# A nanobody against a Chlamydomonas HicB-like protein

The target is a Chlamydomonas protein containing a HicB-like antitoxin domain, and the sequence used may cover only part of it. The site combines strands and a helical face, both bearing aromatic side chains and methionine, with loops that offer backbone hydrogen bonds.

Target sequence: MKVSFVGVHFVFGPEWNEIWVPDVGGACVMASSIDEAMADITSQLEACLEDYTDTGRDIPPASDEAKAMVKAADMLKDFQVEMPGAYPQPTAQHVVVVTCELMDGRDSANVPSSYVPSGPDKGKHQPIYAK

Starting nanobody (VHH, 118 residues): QVQLQESGGGLVQAGGSLRLSCAASGTINSLNLMGWYRQAPGKERELVAGIYLKGRTNYADSVKSRFTISRDNAKNTVYLQMNSLKPEDTAVYYCAAFDFNPHGASYWGQGTQVTVSS

Predicted structure:
Amino acid sequence: MKVSFVGVHFVFGPEWNEIWVPDVGGACVMASSIDEAMADITSQLEACLEDYTDTGRDIPPASDEAKAMVKAADMLKDFQVEMPGAYPQPTAQHVVVVTCELMDGRDSANVPSSYVPSGPDKGKHQPIYAK
Amino acid sequence: QVQLQESGGGLVQAGGSLRLSCAASGTINSLNLMGWYRQAPGKERELVAGIYLKGRTNYADSVKSRFTISRDNAKNTVYLQMNSLKPEDTAVYYCAAFDFNPHGASYWGQGTQVTVSS
Repeated sequence: MKVSFVGVHFVFGPEWNEIWVPDVGGACVMASSIDEAMADITSQLEACLEDYTDTGRDIPPASDEAKAMVKAADMLKDFQVEMPGAYPQPTAQHVVVVTCELMDGRDSANVPSSYVPSGPDKGKHQPIYAK
Repeated sequence: QVQLQESGGGLVQAGGSLRLSCAASGTINSLNLMGWYRQAPGKERELVAGIYLKGRTNYADSVKSRFTISRDNAKNTVYLQMNSLKPEDTAVYYCAAFDFNPHGASYWGQGTQVTVSS
């Protein structure tokens, strides 16, 4: 079963790309390029979701793009307060869609958790700056 | 809960070296960032060095080239090698870690005193 979540791609500096999936704990990666980050977050999200199903927890509901962006921005702000100086202000912030495969039989089929993109895919990765 | 234990602090003459260690224990899910902060009397706590999940490092300008942070993921331990120490480096050094999740959790050690005499 395939599920999709909205991720937020932060650019914090040269060769410093992170993708955070704010709805799923532990679903974050750091990479030197967006292509590497996208590949890594797909695997990381799958591992995080397997932990949910392996422990009998319902998979978290997926936020839409606007909600995910707000969540990620709030998480970054909290992180910067808790860990001063650890993260600079991002120079860019983009919405991405992260899709992974859930294992059979253990998926939370009764959970309305998969993100469904609205409209055409083309041009959806435009830069969005934090509020 | 994650518990952080610092060691390696002490008194050293200017120009000397110390190596701080911080071992993480407890229920560890994912520690995206581990690092060292310091606080001198009358000053705010400041980041000294951080090491991120994929090994990226970040240093305060005042310690670049003199301090080196490293991590042993198998031991959940982070190290700070402090060379060419100056009296200005005198502070309590705190280990810090952040467990990335939607509810966010930061963990702090009790601190270890580093005193650099001139």

All structures and binding effects here are computed predictions, not experimental measurements. Numbering runs sequentially along each chain instead of following an antibody scheme. Changed residues always belong to the binder, and their contact partners to the target. Each design is built on the baseline, the best design so far, and compared with it.

## The CDR loops across the strands and helices

Design 1 makes S30R and N32Y in CDR1. Ser30 has no steady contact, and Asn32 only grazes Cys28. Predicted binding is about the same, so the baseline stays. Tyr32 hydrogen bonds to Glu18 and rests against it and Cys28, while Arg30 brushes Gly26, Cys28 and Gln44. The contacts do not explain why this brings no gain.

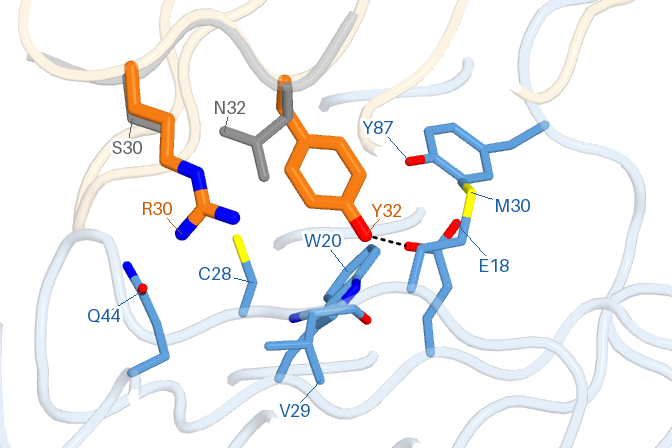
N32Y and S30R beside target Glu18, Cys28 and Gln44, with old side chains gray, new ones orange and target residues blue. Only one of the repeated predictions is pictured each time, with dashes for its possible hydrogen bonds; a bond that most other predictions lack is treated as absent in the text.

Design 2 combines N32Y, R56S, F98L and F100T. Asn32 grazes Cys28, while Arg56 in CDR2 bonds to the Glu15 backbone and lies against Trp16 and Met30. In CDR3, Phe98 contacts Phe79 and Met83, and Phe100 sits among Trp20, Gly26, Ala27, Cys28 and Met75, bonding backbone to backbone with Gly26. The result is a large predicted loss. No reliable pose emerges, so the cause cannot be traced.

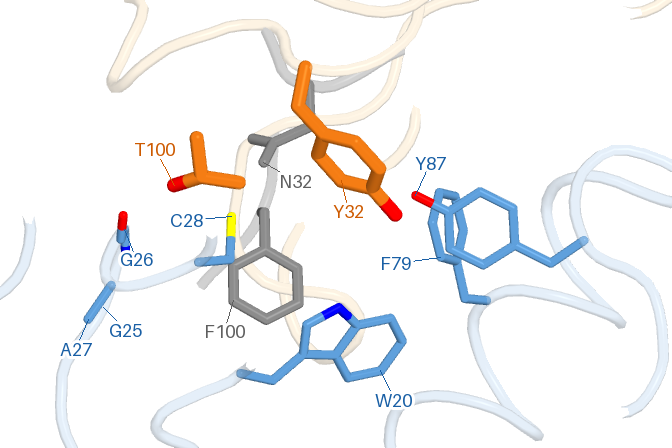
F100T and N32Y, laid onto the baseline's pose, near target Trp20, Gly26 and Cys28.

Design 3 makes S30R, K54N, F98L and G104I. Ser30 and Gly104 lack steady contacts, Lys54 forms a salt bridge with Asp40, and Phe98 contacts Phe79 and Met83. This design is predicted to bind better, and all four changes enter the baseline. Arg30 meets Gly26 and hydrogen bonds to Gln44 and the Cys28 backbone. Asn54 trades the salt bridge for contact with Met30, Leu98 keeps Phe79 and Met83, and Ile104 covers Met75 and Phe79. The added hydrogen bonds and nonpolar burial may both help, though no change is isolated.

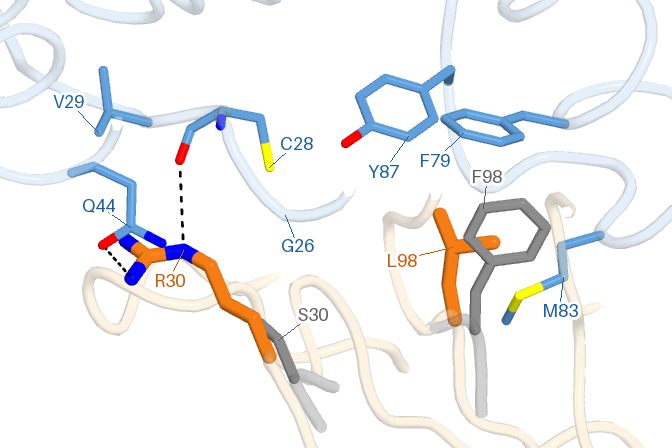
F98L and S30R with target Cys28, Gln44, Phe79 and Met83.

## CDR3 between the target's Gly26 loop and Phe79 helix

Design 4 carries R30H, R56S, F100P and N101A. Arg30 bonds to Cys28 and Gln44, and Arg56, now bonded to the Pro14 backbone, covers Trp16 and Met30. Phe100 fills the space between Trp20 and Phe79, and Asn101 skims Gly25 and Gly26. Predicted binding is much weaker. His30 keeps only Gly26, Ser56 only Met30 and Pro100 only Phe79, while Ala101 still skims the loop. Lost hydrogen bonds probably contribute, and proline has no backbone NH to donate.

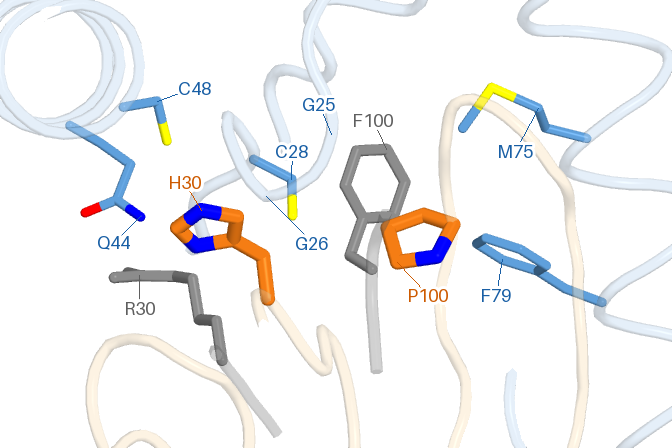
F100P and R30H near target Gly26, Cys28, Gln44 and Phe79.

Design 5 alters CDR3 with L98F, P102F, I104W and S106G. Leu98 and Ile104 cover the helix around Phe79, Pro102 rests on Gly25, and Ser106 hydrogen bonds to Glu82. It is predicted to bind far worse. Phe98 and Trp104 reach more of the helix, but Gly106 loses the hydrogen bond and Phe102 merely grazes the target's Tyr52. The added bulk may displace CDR3, since binder Phe100 stops packing against Gly26 and Ala27.

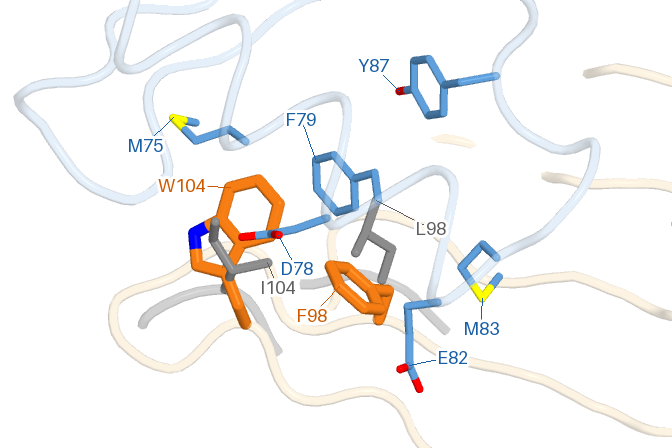
I104W and L98F beside target Met75, Asp78, Phe79 and Met83.

## CDR1, CDR2 and position 100 around the target's strands

Design 6 makes Y52F, R56I, F100V and I104V. Tyr52 and Arg56 both cover Trp16 and Met30, bonding to the Ala86 and Pro14 backbones respectively. Phe100 and Ile104 share Met75 and Phe79. A large predicted loss follows. Phe52 and Ile56 stay on Trp16 without those bonds, Val100 only brushes Gly26 and Cys28, and Val104 has no steady partner. CDR2 and CDR3 probably both lose grip.

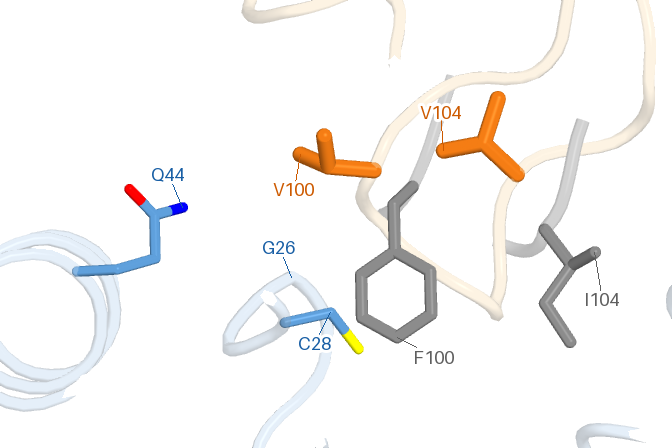
F100V and I104V near target Gly26, Cys28 and Gln44, with the old binder laid onto the new pose.

Design 7 pairs R30W with R56L. Arg30 bonds to Gln44 and the Cys28 backbone, and Arg56 to the Pro14 backbone. Predicted binding is far weaker. Trp30 still lies against Gln44 and Leu56 against Trp16, but neither hydrogen bonds, suggesting that packing alone cannot replace the arginines' polar contacts.

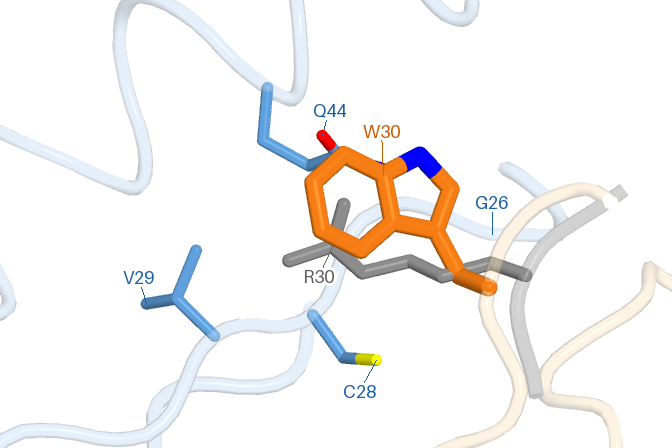
R30W with target Gly26, Cys28 and Gln44.

Design 8 makes Y52W and F100V. Tyr52 contacts Trp16, Met30, Ala86 and Tyr87, and Phe100 reaches from Trp20 to Phe79. It is predicted to bind worse. The pose shifts: Trp52 bonds to Tyr87 instead of Ala86, Val100 retains only Phe79, and binder Arg30 leaves Gln44. The larger ring may fit poorly while valine leaves space unfilled.

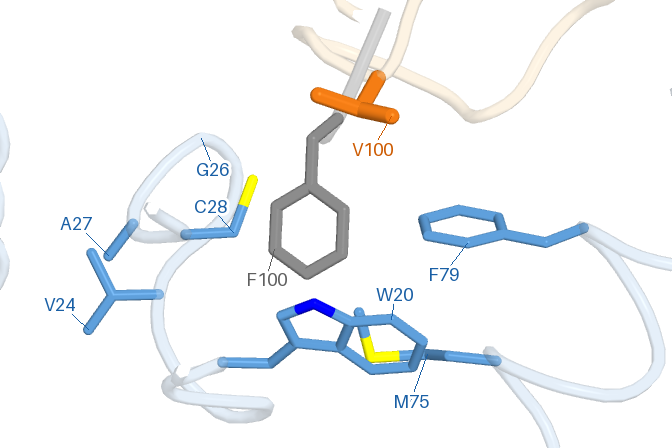
F100V among target Trp20, Gly26, Cys28 and Phe79.

Design 9 introduces F100Y and N101Q. Phe100 contacts Trp20 and bonds to Gly26, which Asn101 only skims. The predicted loss is large. Tyr100 gives up Trp20 and the Gly26 bond, Gln101 meets Gly25 and bonds to the target's Tyr52, and binder Arg30 loses its hydrogen bonds. The new bond apparently cannot offset the disruption nearby.

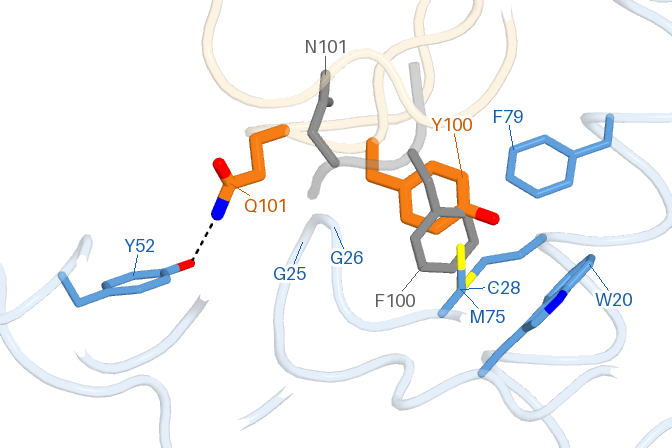
F100Y and N101Q with target Trp20, Gly25, Gly26 and Tyr52.

Design 10 combines R30L, Y52Q, F100V and I104L. Arg30 bonds to Cys28 and Gln44, Tyr52 lies against Trp16 and Tyr87, and Phe100 and Ile104 share Met75 and Phe79. Predicted binding is much weaker. The binder cannot be placed with confidence, perhaps because all three CDRs are disturbed at once.

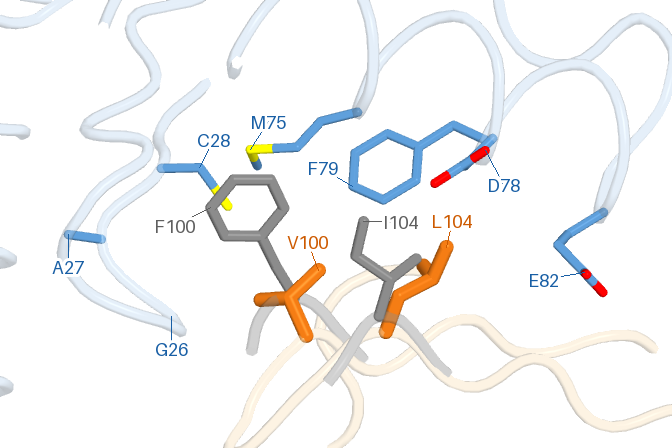
F100V and I104L near target Cys28, Met75 and Phe79.

## Around the target's Cys28, Met83 and Tyr87

Design 11 makes R30Y, N32W, A96V and N101L. Arg30 bonds to Cys28 and Gln44, Ala96 touches Met83, Asn32 grazes Cys28, and Asn101 skims Gly25 and Gly26. It is predicted to bind much worse. Trp32 covers Cys28 through Met30 and bonds to Tyr87, Val96 keeps Met83, and Leu101 settles on the glycines. However, Tyr30 finds no steady partner and binder Asn58 loses a bond to the Gly85 backbone, which may outweigh the extra packing.

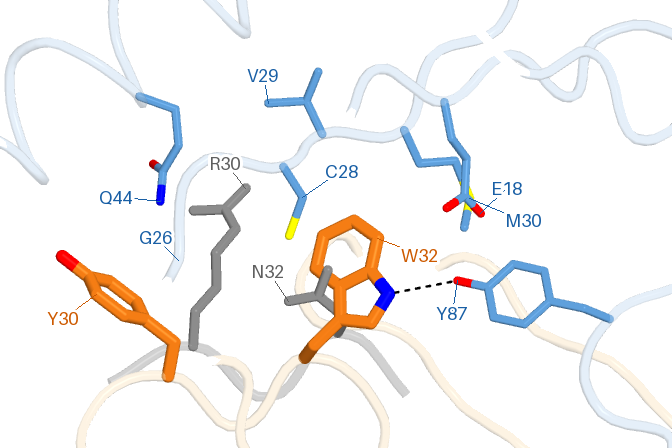
N32W and R30Y beside target Cys28, Met30, Gln44 and Tyr87.

Design 12 pairs F100Y with I104T, where Phe100 and Ile104 both contact Met75 and Phe79. The outcome is a predicted loss. Tyr100 keeps the Gly26 bond and adds one to Tyr87, but Thr104 leaves the helix and binder Arg30 loses its Cys28 bond. Threonine is probably too small and polar for this patch, though the tyrosine may share the blame.

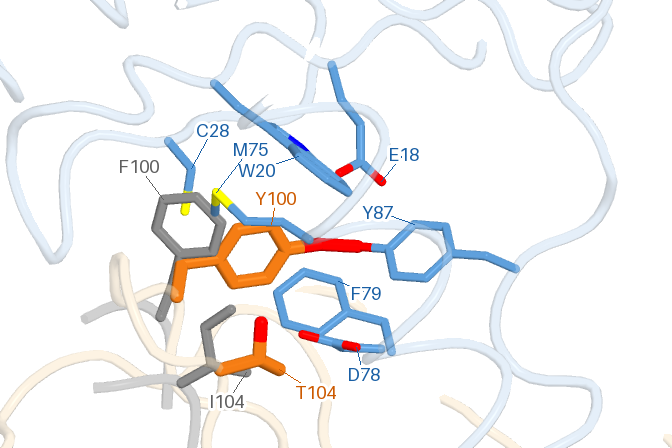
F100Y and I104T with target Trp20, Met75, Phe79 and Tyr87.

Design 13 makes Y52H and A96D. Tyr52 covers Trp16, Met30 and Tyr87 and bonds to Ala86, while Ala96 touches Met83. Predicted binding is weaker. In a shifted pose, His52 bonds to Glu18 and Tyr87, Asp96 has no lasting contact, and framework Tyr37 loses its bonds to the Met83 and Pro84 backbone. A charge beside nonpolar Met83 is a plausible cause.

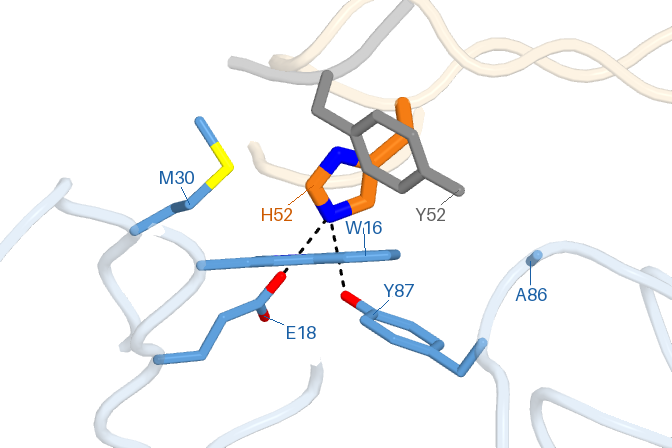
Y52H among target Trp16, Glu18, Ala86 and Tyr87.

Design 14 combines N32Y and F100V. Asn32 grazes Cys28, and Phe100 contacts Trp20, Gly26 through Cys28, Met75 and Phe79. The result is a large predicted gain, and both changes join the baseline. Tyr32 hydrogen bonds to Glu18 and the Val29 backbone, and also lies against Cys28, Met30 and Phe79. Val100 keeps Cys28, Phe79 and the Gly26 bond, although binder Arg30 loses its bond to Gln44.

The changes appear complementary: valine may free space that tyrosine then fills. This would fit the lack of gain from Tyr32 beside Phe100 and the predicted losses in designs with Val100 beside Asn32. Design 2, with Tyr32, Thr100 and other changes, shows that making room does not guarantee a gain.

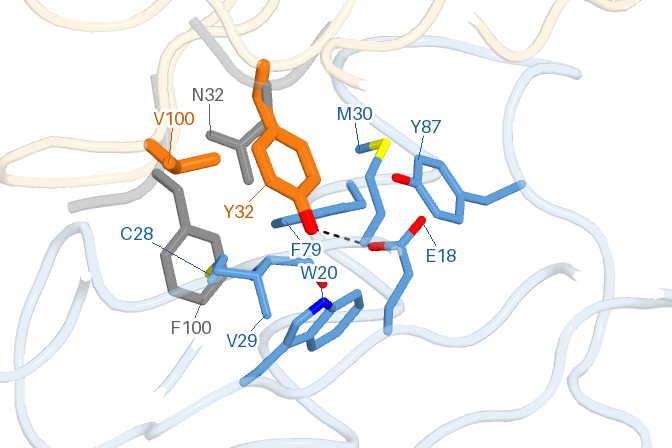
F100V and N32Y with target Glu18, Cys28, Val29 and Phe79.

## The target's Pro14 and Gly26 loops

Design 15 makes R56I and N101S. Arg56 lies on Trp16 and bonds to the Pro14 and Glu15 backbone, and Asn101 now rests on Gly26. Predicted binding is far weaker. Ile56 keeps only Trp16, and Ser101 hardly reaches Gly26. Losing the arginine's hydrogen bonds is the likelier cause, since every design replacing Arg56 shows a large predicted loss, although none changes it alone.

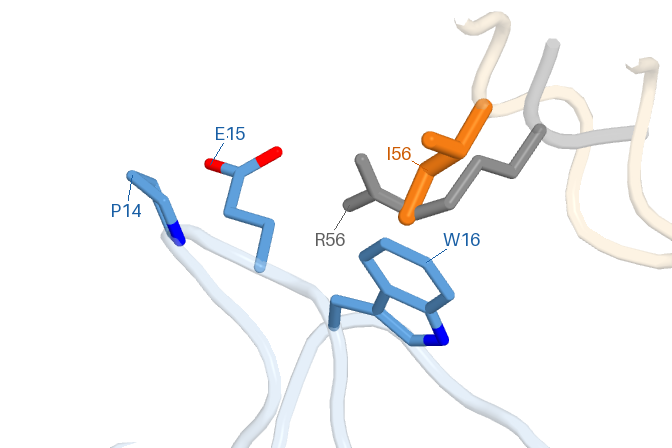
R56I beside target Pro14, Glu15 and Trp16.

## The whole interface

Design 14 is the best overall, carrying S30R, N32Y, K54N, F98L, F100V and G104I. It is predicted to bind far better than the starting nanobody, with a confidently modelled interface.

Final sequence: QVQLQESGGGLVQAGGSLRLSCAASGTINRLYLMGWYRQAPGKERELVAGIYLNGRTNYADSVKSRFTISRDNAKNTVYLQMNSLKPEDTAVYYCAALDVNPHIASYWGQGTQVTVSS

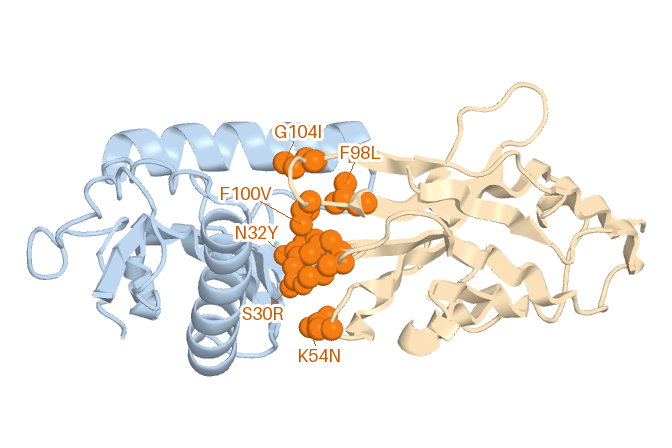
The final complex, with the target pale blue, the binder pale orange and side chains that differ from the start as orange spheres.

The predictions favor binder Tyr32 paired with a compact Val100, placing a ring against the target's strands while preserving the backbone bond to Gly26. They also favor side chains that both pack and hydrogen bond to target backbone: Arg30 at Cys28, Tyr52 at Ala86, Arg56 at Pro14 and Glu15, and framework Tyr37 at Pro84. Along the target's helix from Met75 to Met83, the preferred binder offers nonpolar Ala96, Leu98 and Ile104, with Ser106 bonding to Glu82.

Because every design combines changes, the cautions are inferences. The predictions argue against replacing binder Arg30, Tyr52 or Arg56, shrinking position 100 without a neighbor to fill the space, crowding CDR3 with aromatic rings, and placing a charge at 96 or a small polar residue at 104.